Student: The target is a polyketide cyclase from Nocardioidaceae.

Target sequence: MRTFTVLPGRPHTWPGMPPAARTVTEFLSRVRVTGDAAAAEQLMGTSVPAHQHLAERDETVVRTPREYAAHVRDMLEDHGPFRFEVDELLVEQDHVFVRWLQHGRLTTGGPDAPGRPLREAGSAVYHVAHGRIQEYWIQLDRLGDQLQR

Starting binder sequence: MRREARRYVRLALRALETVSRRTGADPDALRVAVEFAAAKALRRAERYGLSLERFVRAFFRELRDYVEILYPDDEGLEELLEEKIPEVRERARR

Folding the sequences together gives this model.
Amino acid sequence: MRTFTVLPGRPHTWPGMPPAARTVTEFLSRVRVTGDAAAAEQLMGTSVPAHQHLAERDETVVRTPREYAAHVRDMLEDHGPFRFEVDELLVEQDHVFVRWLQHGRLTTGGPDAPGRPLREAGSAVYHVAHGRIQEYWIQLDRLGDQLQR
Amino acid sequence: MRREARRYVRLALRALETVSRRTGADPDALRVAVEFAAAKALRRAERYGLSLERFVRAFFRELRDYVEILYPDDEGLEELLEEKIPEVRERARR
Repeated sequence: MRTFTVLPGRPHTWPGMPPAARTVTEFLSRVRVTGDAAAAEQLMGTSVPAHQHLAERDETVVRTPREYAAHVRDMLEDHGPFRFEVDELLVEQDHVFVRWLQHGRLTTGGPDAPGRPLREAGSAVYHVAHGRIQEYWIQLDRLGDQLQR
Repeated sequence: MRREARRYVRLALRALETVSRRTGADPDALRVAVEFAAAKALRRAERYGLSLERFVRAFFRELRDYVEILYPDDEGLEELLEEKIPEVRERARR
């Protein structure tokens, strides 16, 4: 397991890296922090369930790669750019666990005002098959966002 | 203002290629930073009716912020970036 910062377009690699981890690190650098739709189409299955563990309920949202990329672009517009720091990455066969801290910004004030820092801790388990993310389970700490407003 | 804004962005892309070569920063990461900063500054300029000068200030502020996020505490990179930004601004005015 390695701590690393996700750089846009430059996936983290290490010697002996399992194929599932390679898919996920490419996804993090090329899709999760950029919203690149073409990269999403290469790295995600055609219909991907995202099982979201929210504070008050669980919710599954199914997205095509293009819909996922659009979702990321919305997040980037609202809170980006992201410094996405992976604190832990674990691989068990075709499942990859990632735990992270995402640094972004809350847009406040007028056109010349700086945004305020926003930190979000999160984790996900990605199921990878045929070099593509097929399904994932994700948990985000949204309470931190509410308290930081 | 769209044409003038594009000139700033184009010259910034060229300058960041030089920054990448001299510092070893990843050229794709720096290109993404320029493109993100440009898109964000243009959307703000459109939303708030900003002048070209206000757009330019916003663009370079966003660019500096993103580069710092990607390469925190890199004094050599920061110094070179601060050298290049005035050069881009001067060239873009012609």

Every structure here is predicted, and every effect reflects a computed score for the interface rather than a measurement.

What happens with alanine in place of the binder's Arg61?

Tutor: Predicted affinity falls, so the starting design remains the parent. Arg61, in helix 3, only grazes the target's Pro111 and Asp112, yet the mutant cannot be placed reliably on the target. Such light contacts do not explain the loss.

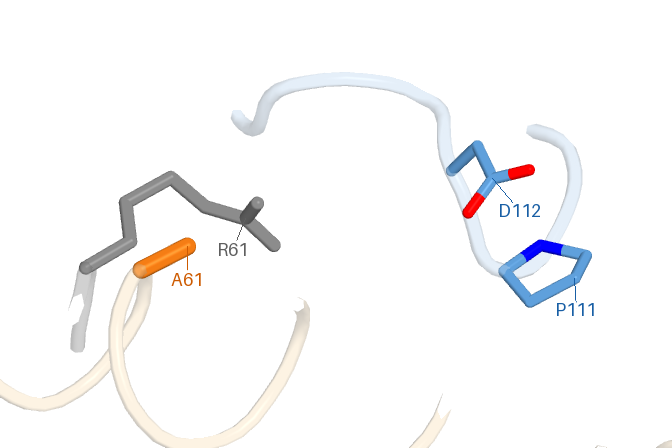
Alanine in place of Arg61, with the old side chain gray, the new one orange, and the target's Pro111 and Asp112 blue. These views use one predicted model apiece and draw its polar contacts as dashes; only those that persist from model to model count as bonds in the text.

Student: What about asparagine in place of Tyr66?

Tutor: Predicted affinity rises sharply, and this mutant becomes the parent. Both side chains rest against the target's Pro81 from helix 3, but asparagine adds a hydrogen bond to target Arg105. Nearby, binder Asp65 now packs against that arginine, and binder Ile69 shifts its packing from the target's Arg83 to His103 and Gly104. The smaller, polar residue may let the helix settle better, outweighing lost contacts with target Gly80 and Pro8.

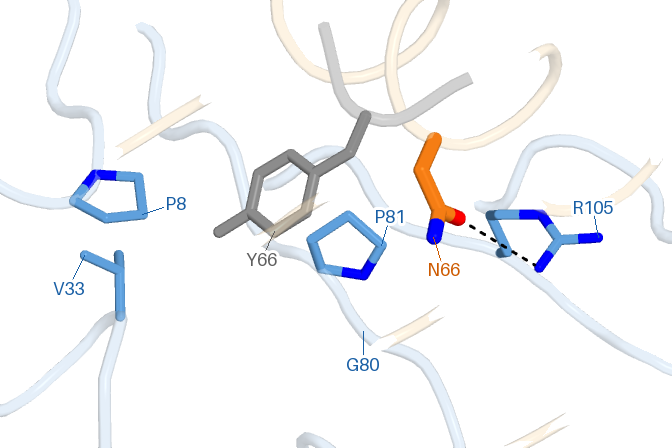
Asparagine in place of Tyr66, with target residues including Pro81 and Arg105.

Student: And lysine in place of Arg54, with isoleucine in place of Leu70?

Tutor: The pair is predicted to be very harmful and is dropped. In the parent's helix 3, Arg54 forms a salt bridge with target Asp112, while Leu70 lies against target Leu7 and Pro81. The mutant has no dependable pose. Charge and hydrophobicity are conserved, so side-chain shape may matter, but either mutation could be responsible.

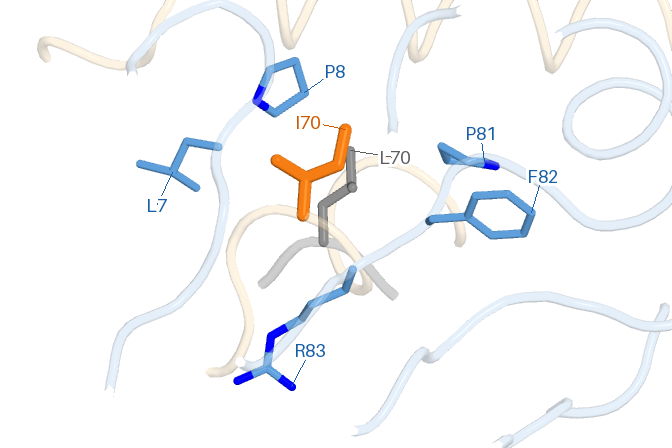
Isoleucine in place of Leu70, near the target's Leu7, Pro8 and Pro81.

Student: How does tryptophan in place of Leu50 fare alongside glutamine in place of Glu62?

Tutor: That mutant is far inferior by the score, so the parent stays. The binder's loop residue Leu50 packs against target Pro111, and Glu62 in helix 3 pairs with target Arg105. Tryptophan might crowd the proline, but the mutant's placement is uncertain and neither mutation is isolated.

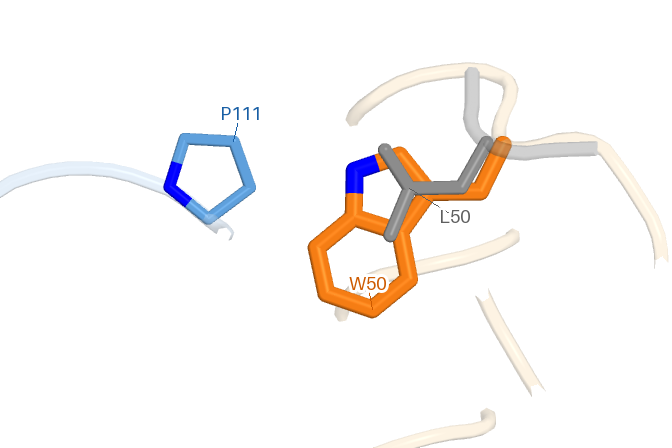
Tryptophan in place of Leu50, overlaid on the parent's pose beside target Pro111.

Student: What does leucine in place of Arg57 do?

Tutor: Predicted affinity is about the same, and the mutation is not kept. Neither residue at this helix 3 position holds a steady contact with the target, which probably explains the indifference. Elsewhere, binder Asp26 loses its salt bridge to target Arg10 at no evident cost.

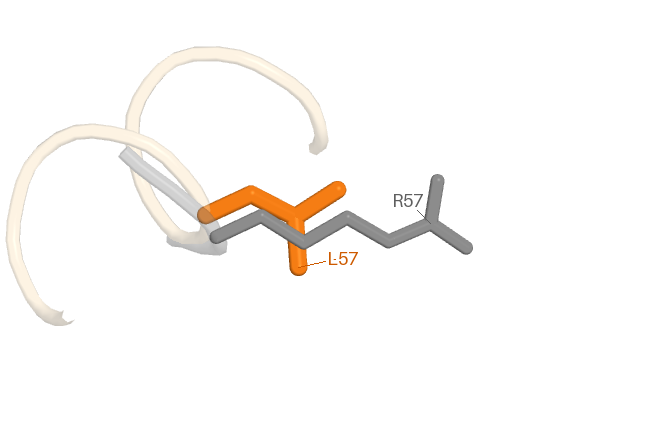
Leucine in place of Arg57, with no target residue near enough to show.

Student: Suppose we have leucine in place of Phe36 and aspartate in place of Leu70.

Tutor: Together they are predicted to destabilize the complex greatly, and the parent is retained. Phe36, in helix 2, covers the target's Leu76, Gly80 and Pro81, while Leu70 meets its Leu7 and Pro81. No trustworthy pose emerges for the mutant. A charge on that nonpolar surface is a plausible cause, though this pair cannot establish it.

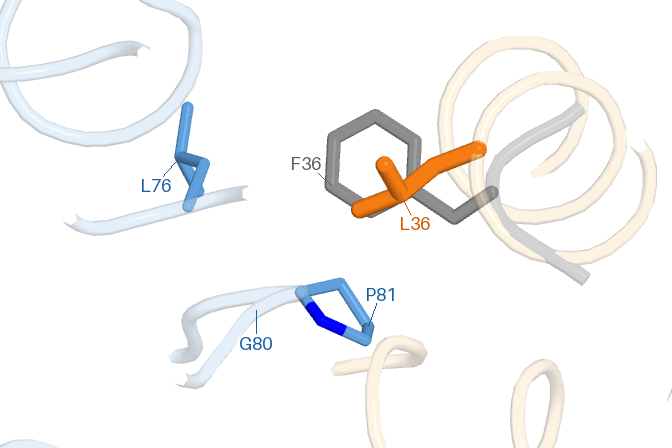
Leucine in place of Phe36, overlaid on the parent's pose with target Leu76, Gly80 and Pro81.

Student: What about glutamate in place of Arg44?

Tutor: It is predicted to be harmless, but brings no gain and is not adopted. From helix 2, arginine donates hydrogen bonds to the backbone of target Gly110 and Pro111. Glutamate loses these but still leans on Pro111, suggesting that the bonds add little overall.

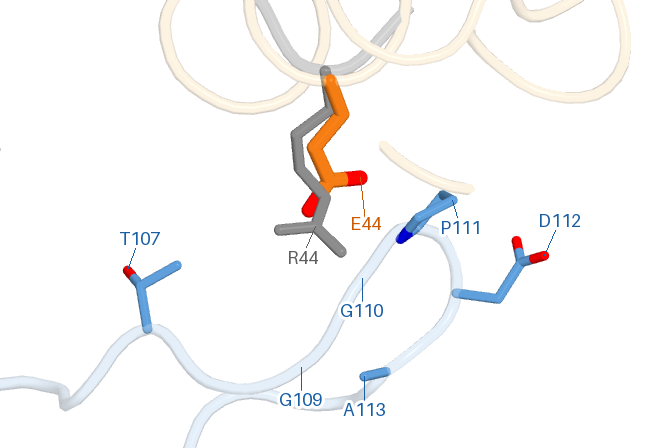
Glutamate in place of Arg44, by the target loop containing Gly110 and Pro111.

Student: And phenylalanine in place of Tyr71?

Tutor: Predicted affinity falls, so tyrosine stays. This binder loop residue packs against target Leu7, whereas phenylalanine hardly reaches it. Only the hydroxyl differs, so it may help position the ring.

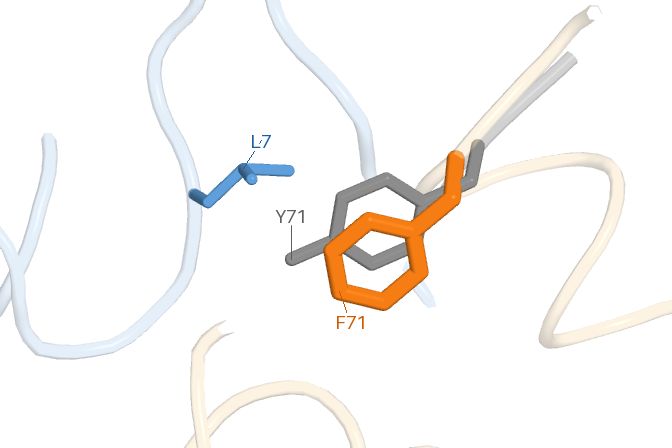
Phenylalanine in place of Tyr71, beside target Leu7.

Student: What does asparagine in place of Leu70 do?

Tutor: It causes a large fall in predicted affinity, and leucine is kept. The parent's packing against target Leu7 and Pro81 gives way to a complex with no reliable arrangement. Here the mutation stands alone, supporting the idea that this nonpolar patch disfavors a polar partner.

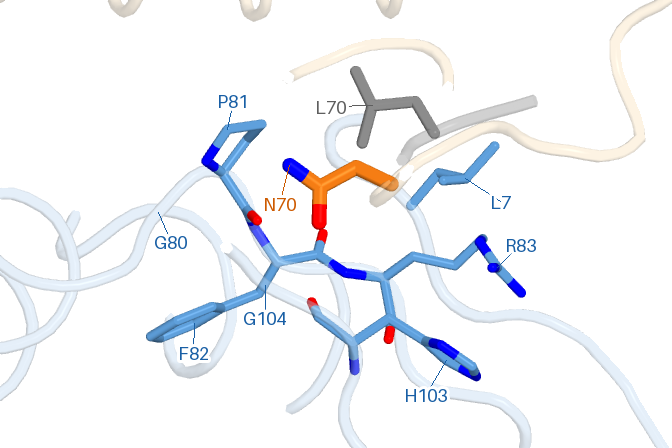
Asparagine in place of Leu70, overlaid on the parent's pose near target Leu7 and Pro81.

Student: How about histidine in place of Lys40, plus tyrosine in place of Ile69?

Tutor: By the score this is far inferior, and neither is carried forward. Lys40, in helix 2, hydrogen-bonds to target Thr107, despite lying near the like-charged target Arg105. Ile69, in helix 3, fits against the target's His103, Gly104 and Arg105, and its backbone bonds to target Arg83. Tyrosine may be too bulky or histidine too short, but without a credible pose both remain guesses.

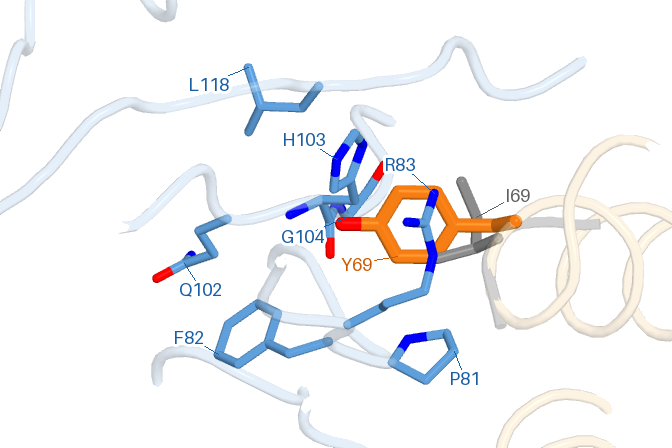
Tyrosine in place of Ile69, overlaid on the parent's pose near target Arg83, His103 and Gly104.

Student: What follows from asparagine in place of Asp26, leucine in place of Glu62 and glutamate in place of Asp65?

Tutor: The combination is predicted to stabilize the complex and becomes the parent. In a binder loop, Asn26 trades the salt bridge with target Arg10 for packing against it and a hydrogen bond to the backbone of target Pro8. In helix 3, Leu62 gives up a salt bridge and only brushes target Arg105. Glu65 keeps its own bridge to Arg105 and also bonds to the backbone of target Gly115, perhaps thanks to its extra length. Binder Lys40 and Arg61 gain bonds to the target backbone at Glu77 and Ala113, respectively. No single mutation can take the credit.

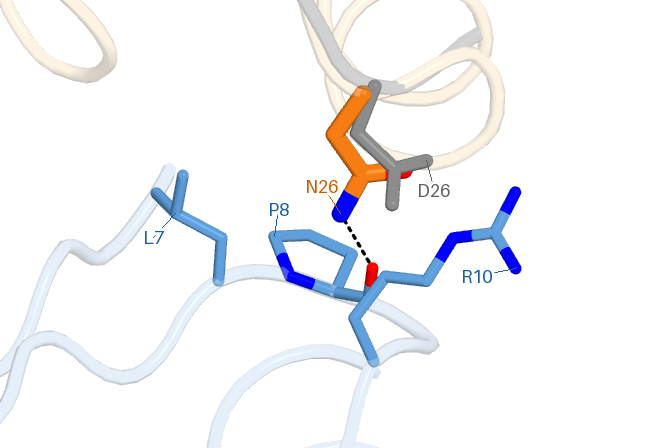
Asparagine in place of Asp26, with target Leu7, Pro8 and Arg10.

Student: And glutamine in place of Val32, with leucine in place of Phe36?

Tutor: Predicted affinity rises, so both helix 2 mutations join the parent. Valine lies against target Pro8, whereas glutamine's longer, polar side chain hydrogen-bonds to the backbone of target Val33. Leu36 keeps the packing against target Leu76 and Pro81 and restores a contact with Gly80 that the previous parent lacks. Their contributions cannot be separated, but leucine's acceptability here points toward Asp70 as the problem in the earlier pairing.

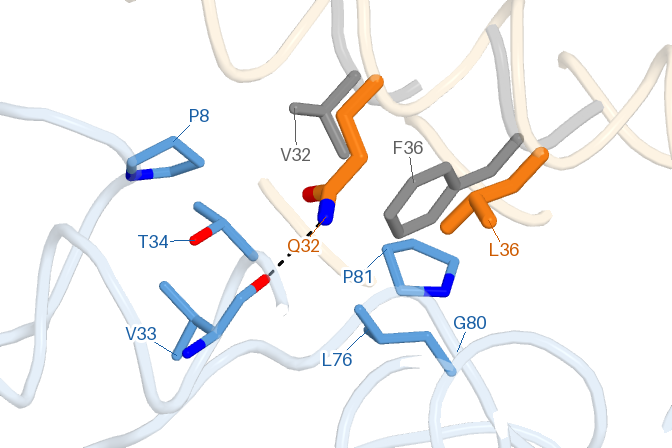
Glutamine in place of Val32 and leucine in place of Phe36, with target Pro8, Val33, Leu76 and Pro81.

Student: What about aspartate in place of Leu62, leucine in place of Tyr71 and aspartate in place of Pro72?

Tutor: These are predicted to be severely harmful and are discarded. In the parent, Leu62 and Tyr71 only skim target Arg105 and Leu7, respectively, while the loop residue Pro72 rests on target Arg83. The mutant's position is unresolved. Losing proline's rigidity and tyrosine's ring might disturb the binder loop, but any of the mutations could contribute.

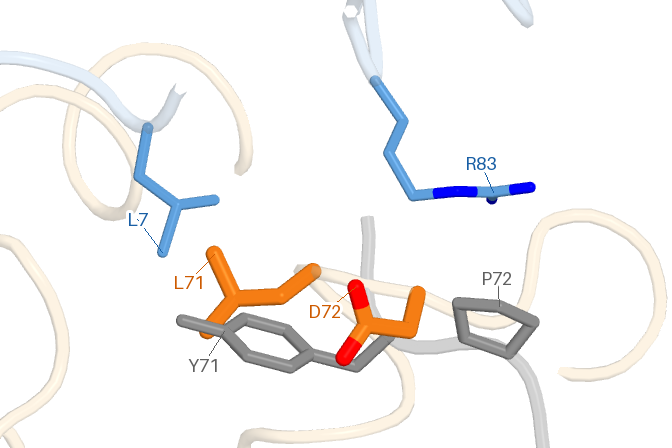
Leucine in place of Tyr71 and aspartate in place of Pro72, overlaid on the parent's pose with target Leu7 and Arg83.

Student: How does aspartate in place of Asn26 do with tyrosine in place of Glu65?

Tutor: It is roughly level with the parent by the score, so the parent stands. Asp26 loses the bond to target Pro8 and makes only glancing contact there. Tyr65 exchanges glutamate's salt bridge and hydrogen bond for packing along the target's Arg105 and Pro114 through Pro117. Gains and losses may cancel.

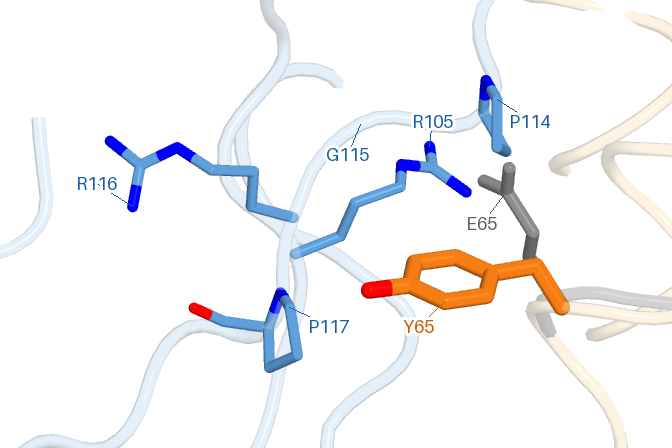
Tyrosine in place of Glu65, with target Arg105 and Pro114 through Pro117.

Student: And lysine in place of Arg57?

Tutor: Predicted affinity hardly moves, and arginine stays. The charge is preserved, and neither side chain engages the target consistently.

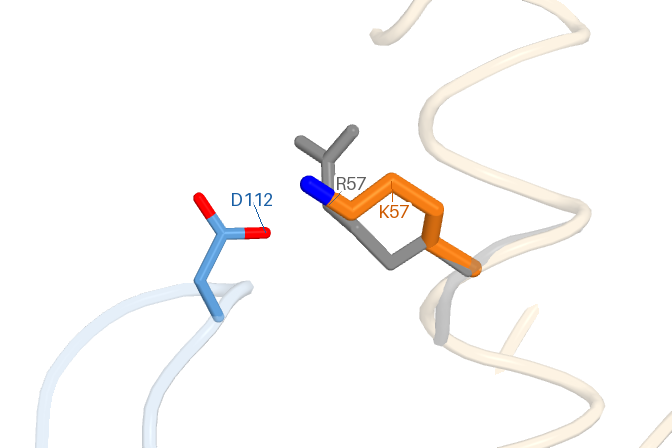
Lysine in place of Arg57, with target Asp112.

Student: What does glutamine in place of Arg61 do?

Tutor: It is predicted to be about neutral and is not taken up. In this parent, Arg61 bonds to the backbone of target Pro111 and Ala113 and lies against Pro114. Glutamine makes no lasting contact, so those interactions appear dispensable. Alanine's predicted harm arises in a different parent, and the contacts do not account for the difference.

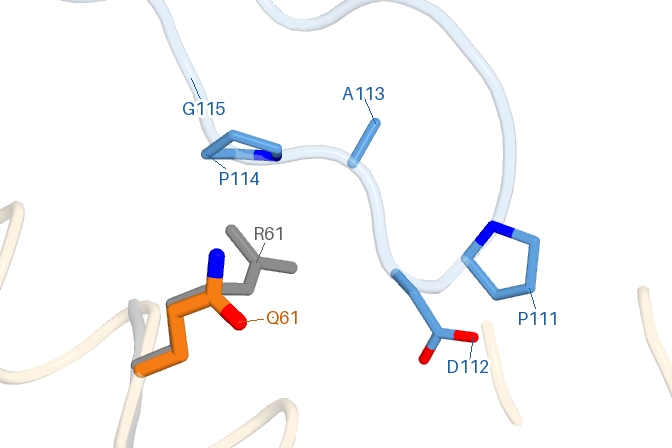
Glutamine in place of Arg61, near target Pro111, Ala113 and Pro114.

Student: Which design is best overall?

Tutor: The current parent, which is far superior to the start by the score and has a confidently predicted interface. It carries Asn26, Gln32, Leu36, Leu62, Glu65 and Asn66.

Final sequence: MRREARRYVRLALRALETVSRRTGANPDALRQAVELAAAKALRRAERYGLSLERFVRAFFRLLRENVEILYPDDEGLEELLEEKIPEVRERARR

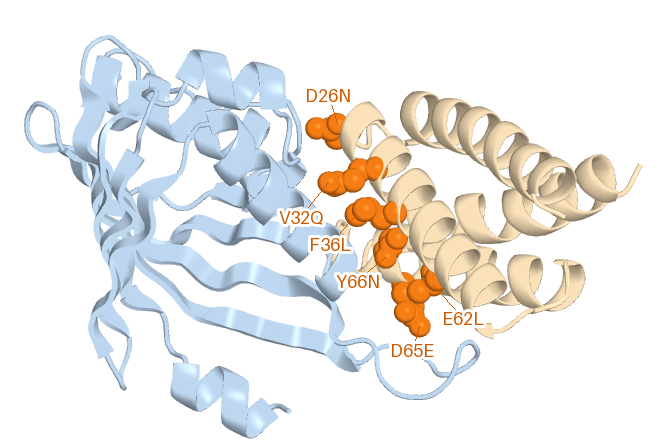
The whole final complex, with the target pale blue, the binder pale orange, and side chains that differ from the start as orange spheres.

Student: So what does this target want from a binder?

Tutor: The predictions favor a nonpolar center, with binder Leu36, Ile69 and Leu70 gathered around target Pro81. Beside it they favor a small polar residue at binder position 66, where asparagine bonds to target Arg105 and gives the only gain traced to a single mutation. The binder's Asn26, Gln32 and Glu65 reach the target backbone with hydrogen bonds, though each is favored only as part of a combination. The best design also keeps salt bridges from its Arg43 and Arg54 to target Glu77 and Asp112.

On the binder, the predictions argue against a polar residue at position 70 and against removing the Tyr71 hydroxyl. Changes at Lys40, Leu50, Arg54, Ile69 and Pro72 deserve caution, although that evidence comes from combined mutations. Positions 44 and 57 tolerate the replacements tried, and position 61 accepts glutamine in the final design, while alanine there is disfavored in the starting one.